The binder in this run covers a long, mostly helical face of a four-helix bundle protein from Thermaceae. Phe87, Leu94, Leu102 and Phe106 give this target surface a greasy stripe, with charged residues such as Lys84, Glu95 and Arg105 scattered along it. The binder is a 70-residue miniprotein that lays two helices against it.

Target sequence: MAEGRGQRAEGKKWQLAKTGFFALEDLEIYQLSVELAYEVYKLVKSFPDDEKYALTSQLKRASTSVTLNIAEGRGRGSDKDFAKFLFQARGSLLEVVAGFHLAERFGYIQRDHTQPIYATANDLASKLTAFIKTLGG

Starting binder: NDLEEEIEKYLERADVLSAELGFKVEELGEKYESGEASKAEVLAALNQLIERIEKARGEIADELEEFLDA

Folding the sequences together gives this model.
């Protein structure tokens, strides 16, 4: 009867500001990238201060690069330009995963806290791959 | 579908880079845990690896853009 701990804010989706610009806020890959960046920024707060210009900075940069590449590609107005930028966004996801793998090895964070990052990154990478392939036709 | 098949070749080239990143990061983690490499050495190696991977990926992305513009 004492349930309820597992439902806290998991799956809660951040409400994005409605700009209407290029319908960016309606793209699932964009929404996921913003959620990923938010989680990265939250998790790296637990890292030692001496990582501020090292691993912390690199993880923040990689996660925001995913979001910014999706936005830049959408703003170009052609599917071919979009594909190039989605290709770049996909690569930045792997940099996020790689950085957290090292953070775990350094003892800054445990796998049960990074697992949601990996799950979101895998989902987003699959969606980016599928999206890029559709832009060829 | 011919365009999709050609795009897949660019994605496969990027997947090779991703596999390299994953393999090298695993190696760095093992060296850190064994004491063979310091944290500072691991982080420096990671930065150099990412810089090289990003450059290679950018070249592939430029080729993809040129292919699609043709």
């Amino acid at each position: 009867m004492a349930e309820g701990r597992g439902q806290r804010a998991e799956g809660k989706k951040w409400q994005l500001a409605k700009t209407g610009f290029f319908a960016l806020e309606d793209l699932e890959i964009y929404q996921l990238s913003v959620e990923l960046a938010y989680e990265v920024y939250k998790l790296v707060k637990s890292f030692p201060d001496d990582e501020k210009y090292a691993l912390t900075s690199q993880l923040k940069r990689a996660s925001t690069s995913v979001t910014l590449n999706i936005a830049e590609g959408r703003g170009r107005g052609s599917d071919k330009d979009f594909a190039k930028f989605l290709f770049q966004a996909r690569g930045s996801l792997l940099e996020v995963v790689a950085g957290f793998h090292l953070a775990e090895r350094f003892g800054y964070i445990q796998r049960d806290h990074t697992q949601p990052i990996y799950a979101t990154a895998n989902d987003l990478a699959s969606k980016l791959t599928a999206f890029i392939k559709t832009l060829g036709g | 579908n011919d365009l999709e098949e050609e795009i897949e070749k660019y994605l496969e080239r990027a997947d090779v880079l991703s596999a390299e990143l994953g393999f090298k990061v695993e190696e760095l983690g093992e060296k850190y845990e064994s004491g063979e490499a310091s944290k500072a050495e691991v982080l420096a190696a990671l930065n150099q690896l990412i810089e090289r991977i990003e450059k290679a990926r950018g070249e592939i992305a430029d080729e993809l853009e040129e292919f699609l513009d043709a």

Every structure and outcome here is computed, not measured. All edits are to the binder, and each mutant is compared with the baseline, the best design so far.

Problem: What does Leu68→Phe do at the end of the binder's second helix?

Solution: It is predicted to impair binding. Leucine rests against the target's Lys80, and the ring also reaches Ala83, Leu135 and Gly136. Elsewhere, binder Arg57 loses its hydrogen bond to the backbone of target Gly91, so the extra bulk may come at a cost to the overall fit.

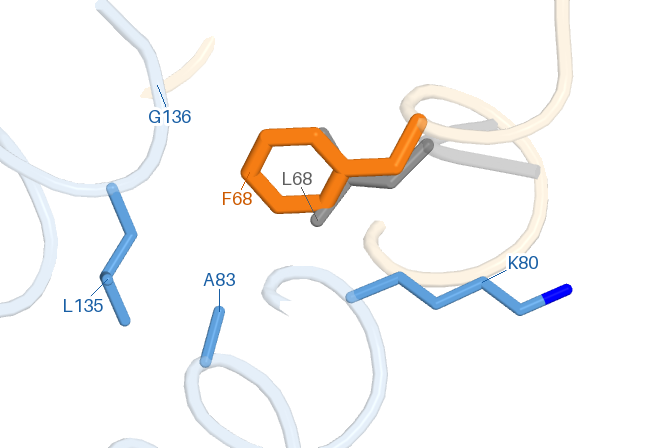
Leu68→Phe, with the old side chain in gray, the new one in orange and the target's Lys80, Ala83, Leu135 and Gly136 in blue. Only one of the repeated predictions is pictured each time, with dashes for its possible hydrogen bonds; some don't hold up in repeat predictions, and the text doesn't count them.

Problem: How does Val25→Tyr fare in the first helix?

Solution: This mutant ranks far worse. Valine nestles against the target's Ala98 and Leu102. Tyrosine keeps both and hydrogen-bonds to the backbone of His101 and Leu102, but binder Leu21 comes away from target Glu95 and Ala98. The ring is probably too large to let its neighbor settle.

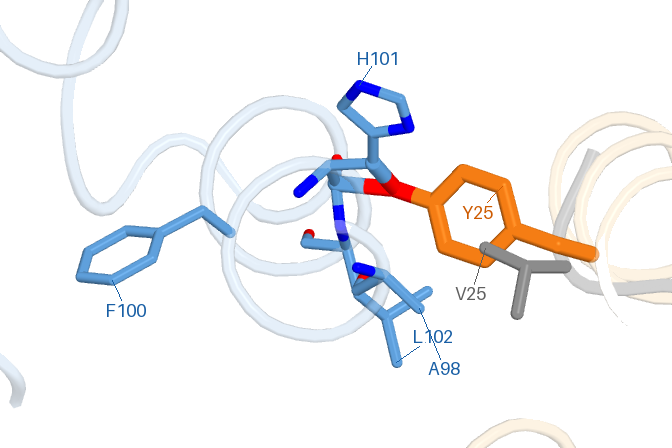
Val25→Tyr beside the target's Ala98, Phe100, His101 and Leu102.

Problem: What comes of pairing Asp15→Ser in the first helix with Leu46→Ile in the second?

Solution: The pair is expected to reduce affinity. Aspartate's salt bridge to the target's Arg90 becomes a hydrogen bond from serine, while isoleucine touches target Leu102 as leucine does. Losing the charge pair is a plausible cause, but the two edits cannot be separated.

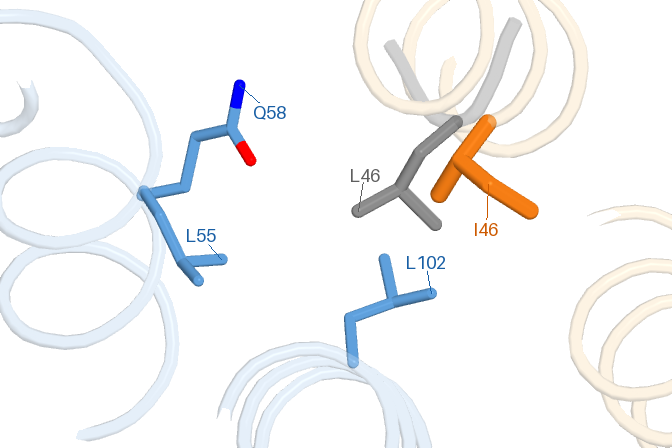
Leu46→Ile near the target's Leu55, Gln58 and Leu102.

Problem: What happens with Leu21→Asn, midway along the first helix?

Solution: Binding is predicted to be much weaker. Leucine lies across the target's Leu94, Glu95 and Ala98, whereas asparagine only grazes Leu94 and Ala98. A short, polar amide seems a poor cover for this largely nonpolar patch.

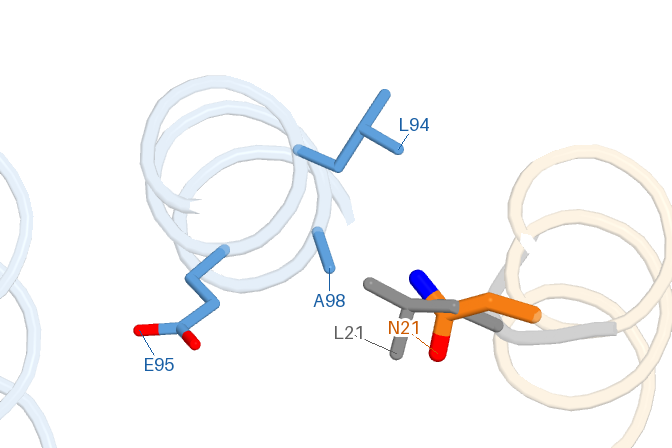
Leu21→Asn facing the target's Leu94, Glu95 and Ala98.

Problem: What is the effect of Glu65→Arg, a charge reversal late in the second helix?

Solution: It is predicted to be beneficial, and becomes the new baseline. Glutamate forms a salt bridge with the target's Lys84 but sits near the like-charged Asp81. Arginine pairs with Asp81 instead and lies along Lys80 and Lys84. That pairing and the added packing apparently outweigh having Lys80's positive charge nearby.

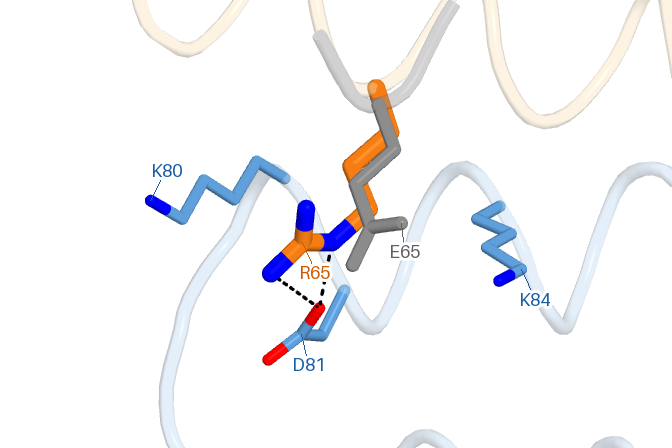
Glu65→Arg among the target's Lys80, Asp81 and Lys84.

Problem: How does Ile7→Glu play out near the start of the first helix?

Solution: The edit is predicted to be deleterious. Isoleucine leans on the target's Lys133 and Gly136, while glutamate makes only glancing contact and forms no salt bridge with the lysine. Nonpolar packing appears to matter more here than an opposite charge.

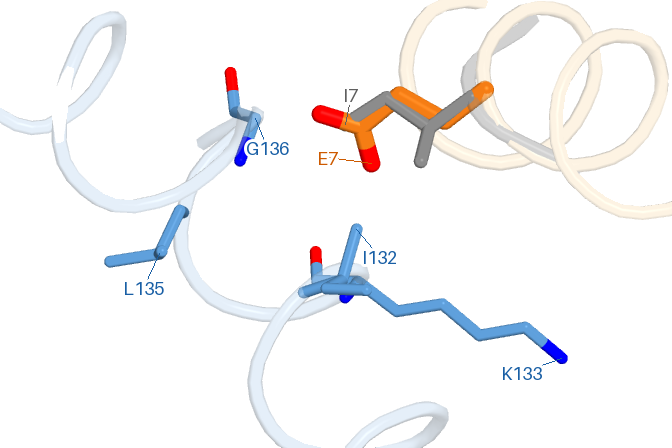
Ile7→Glu next to the target's Ile132, Lys133, Leu135 and Gly136.

Problem: What does Glu33→Asp change at the far end of that helix?

Solution: It is predicted to be neutral, so glutamate stays. The shorter aspartate no longer lies along the target's Arg105 but keeps the salt bridge, which suggests that charge counts for more than length.

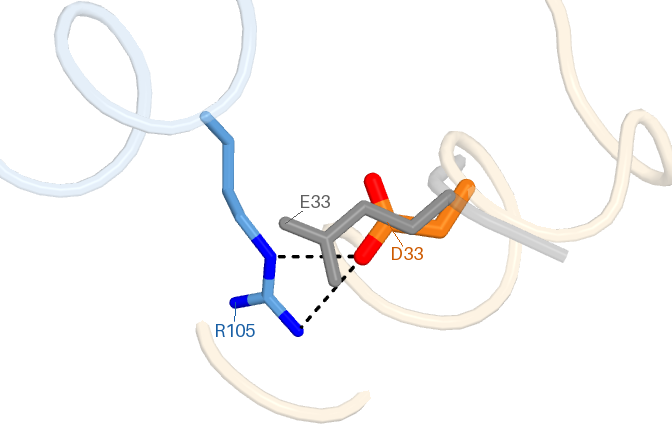
Glu33→Asp with the target's Arg105.

Problem: What follows from Lys39→Gln together with Glu54→Pro, both in the second helix?

Solution: This mutant is expected to reduce affinity sharply. Like lysine, glutamine touches the target's Phe106 and hydrogen-bonds to Tyr108; it adds a bond to Glu51 but gives up packing against Tyr108. Proline loses glutamate's salt bridge to target Arg61, and it lacks the backbone NH that a helix relies on. Proline is the likelier culprit, though this pair cannot show it.

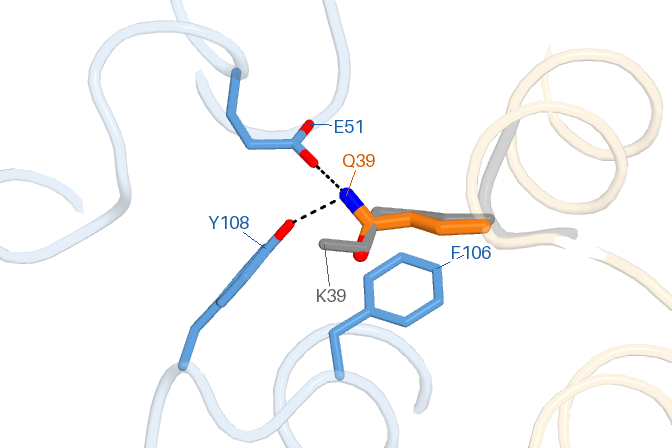
Lys39→Gln near the target's Glu51, Phe106 and Tyr108.

Problem: How does Leu68→Tyr compare with the baseline?

Solution: It ranks worse. Like phenylalanine, tyrosine extends beyond the target's Lys80 to Ala83, Leu135 and Gly136, and it also hydrogen-bonds to the Gly136 backbone. Both rings touch more yet fare worse than leucine, a result the contacts alone do not explain.

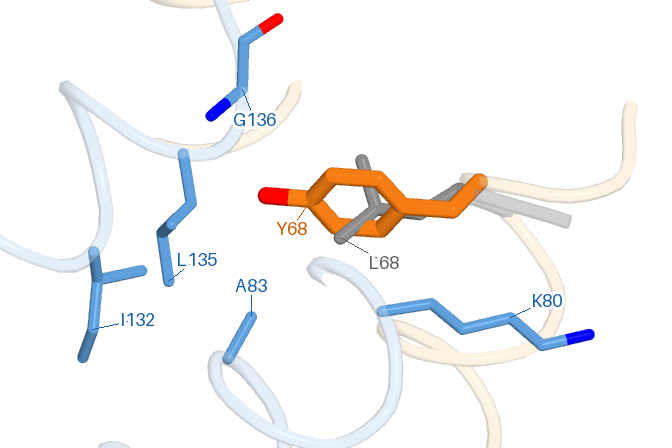
Leu68→Tyr with the target's Lys80, Ala83, Ile132, Leu135 and Gly136.

Problem: What does Ile50→Lys do in the middle of the second helix?

Solution: The mutant is predicted to bind more weakly. Isoleucine spans the target's Gln58 and Glu95. Lysine retains only Glu95 and makes no salt bridge with it, so it probably brings a charge into the interface without a good partner.

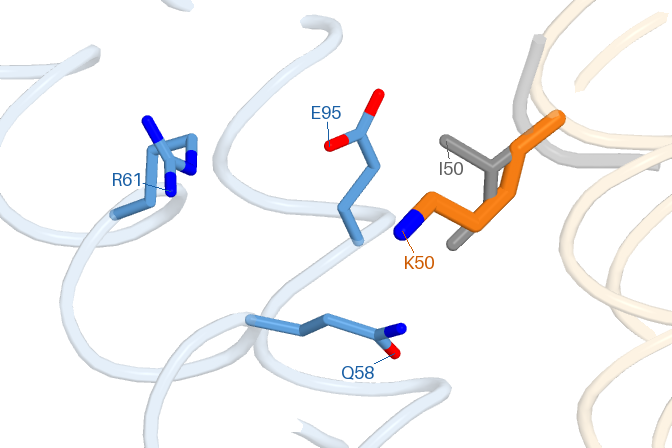
Ile50→Lys near the target's Gln58, Arg61 and Glu95.

Problem: What about Glu54→Leu, one turn further along?

Solution: It is predicted to be strongly deleterious. Glutamate sits near the target's like-charged Glu95 but forms a salt bridge with Arg61. Leucine gives up both for a contact with Gly91, and binder Leu11, Leu21 and Ile50 each lose some packing. The proline mutant also lacks this bridge, consistent with it helping to position the binder.

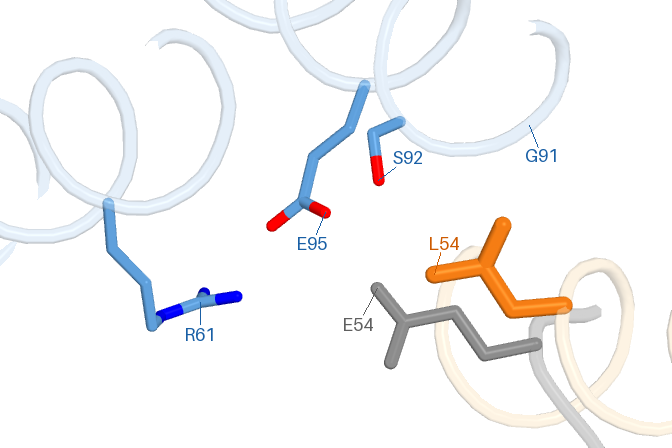
Leu54 replacing Glu54 among the target's Arg61, Gly91, Ser92 and Glu95.

Problem: What is the result of Leu3→Arg at the binder's N-terminal tip?

Solution: It is predicted to improve binding, and joins Arg65 in the baseline. Leucine simply touches the target's Gly136. Arginine keeps that contact and hydrogen-bonds to the same residue's backbone. Carbonyls at the end of a helix often lack partners, which may be why a long hydrogen-bond donor suits this spot.

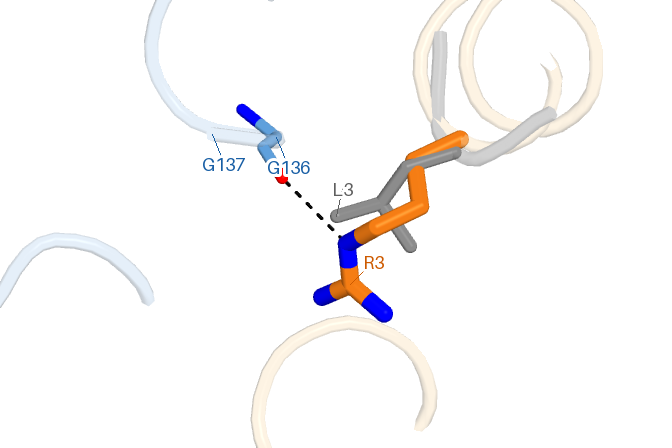
Leu3→Arg beside the target's Gly136 and Gly137.

Problem: How do the second-helix neighbors Ala61→Met and Asp62→Gly fare together?

Solution: They rank far worse. Alanine fits against the target's Phe87 and Gln88, while methionine touches Lys84 and Phe87. Glycine drops aspartate's salt bridge to Lys84 and makes no lasting contact. Crowding, the missing charge or a floppier helix could each contribute.

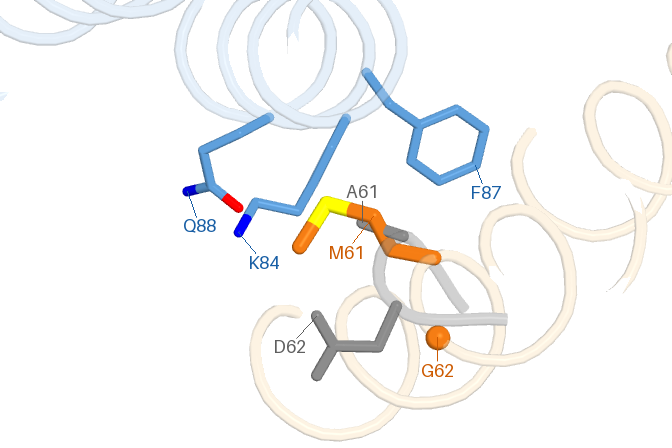
Ala61→Met and Asp62→Gly with the target's Lys84, Phe87 and Gln88.

Problem: What happens when Ala14→Gly in the first helix accompanies Asn47→Leu in the second?

Solution: The combination is expected to enhance affinity, and both edits enter the baseline. Glycine all but gives up alanine's contact with the target's Phe87, while leucine settles against Gln58, which asparagine only brushes. Binder Leu11, Leu21 and Ile50 also gain packing. The helices may sit more snugly, but neither edit can take the credit alone.

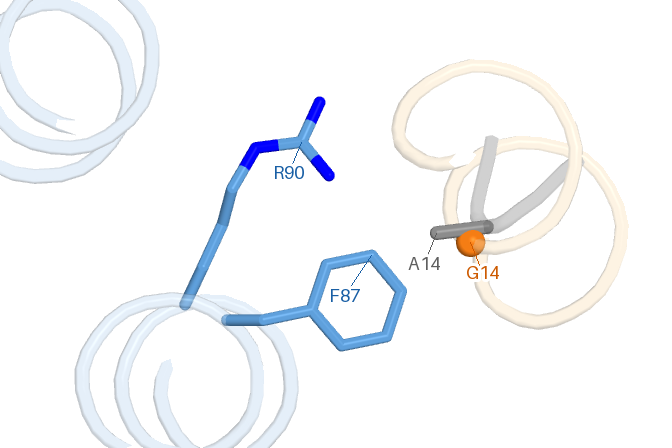
Ala14→Gly near the target's Phe87 and Arg90.

Problem: What do Glu26→Gly and Glu30→Asp do late in the first helix?

Solution: The ranking is essentially unchanged, and the baseline stands. Glycine loses glutamate's salt bridge to the target's Arg105, but Asp30 forms one where Glu30 hardly reaches. One acid seems to stand in for another.

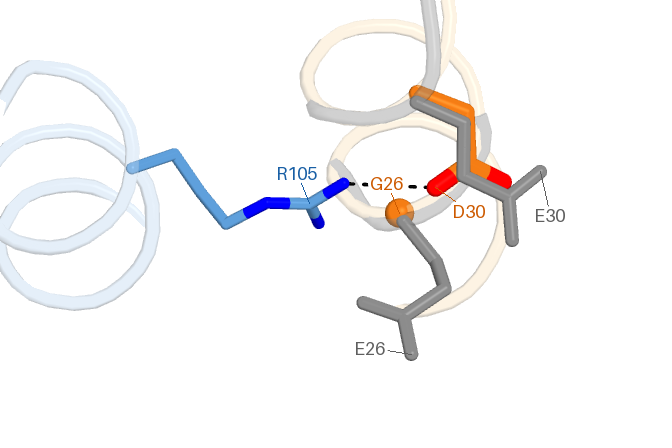
Glu26→Gly and Glu30→Asp around the target's Arg105.

Problem: And if Glu30→Asp comes with Ser18→Asn, in the middle of the same helix?

Solution: This pair is predicted to be neutral, and is not kept. Asparagine touches the target's Leu94 just as serine does, and Asp30 again pairs with Arg105. With binder Glu26 and Glu33 already there, another acid may have little to add.

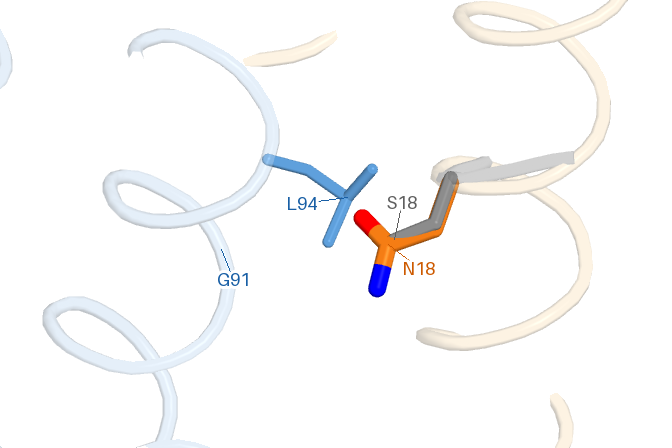
Ser18→Asn beside the target's Gly91 and Leu94.

The best design overall carries Leu3→Arg, Ala14→Gly, Asn47→Leu and Glu65→Arg. It ranks far better than the start, and its interface is predicted with confidence.

Final binder: NDREEEIEKYLERGDVLSAELGFKVEELGEKYESGEASKAEVLAALLQLIERIEKARGEIADELREFLDA

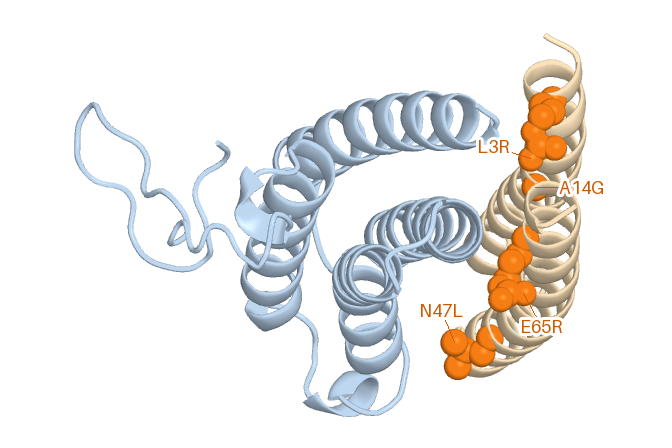
The final complex, with the target in pale blue, the binder in pale orange and the side chains that differ from the start as orange spheres.

So what does this target want? The predictions favor moderately sized nonpolar side chains along the binder: Ile7 by the target's Lys133, Leu21 over Leu94, Val25 over Ala98, and Ile50 against Gln58 and Glu95. Binder Leu47 adds cover at Gln58, though it is only tried alongside Gly14. Binder Leu11, Arg57, Ile60 and Leu64 surround the target's Phe87, and binder Tyr32, Val42 and Leu43 meet Phe106, but none of these is varied.

Among charged residues, the predictions favor a binder glutamate at 54 for the target's Arg61, an arginine at 65 for Asp81 and an arginine at 3 for the Gly136 backbone. The acids around target Arg105 appear to tolerate some rearrangement. Binder Asp15 and Asp62 look worth keeping, although each is changed only as part of a pair.

The predictions argue against aromatic rings at binder positions 25 and 68, polar or charged replacements at 7, 21 and 50, and giving up the acid at 54. On this surface, reaching more of the target does not by itself earn a better ranking.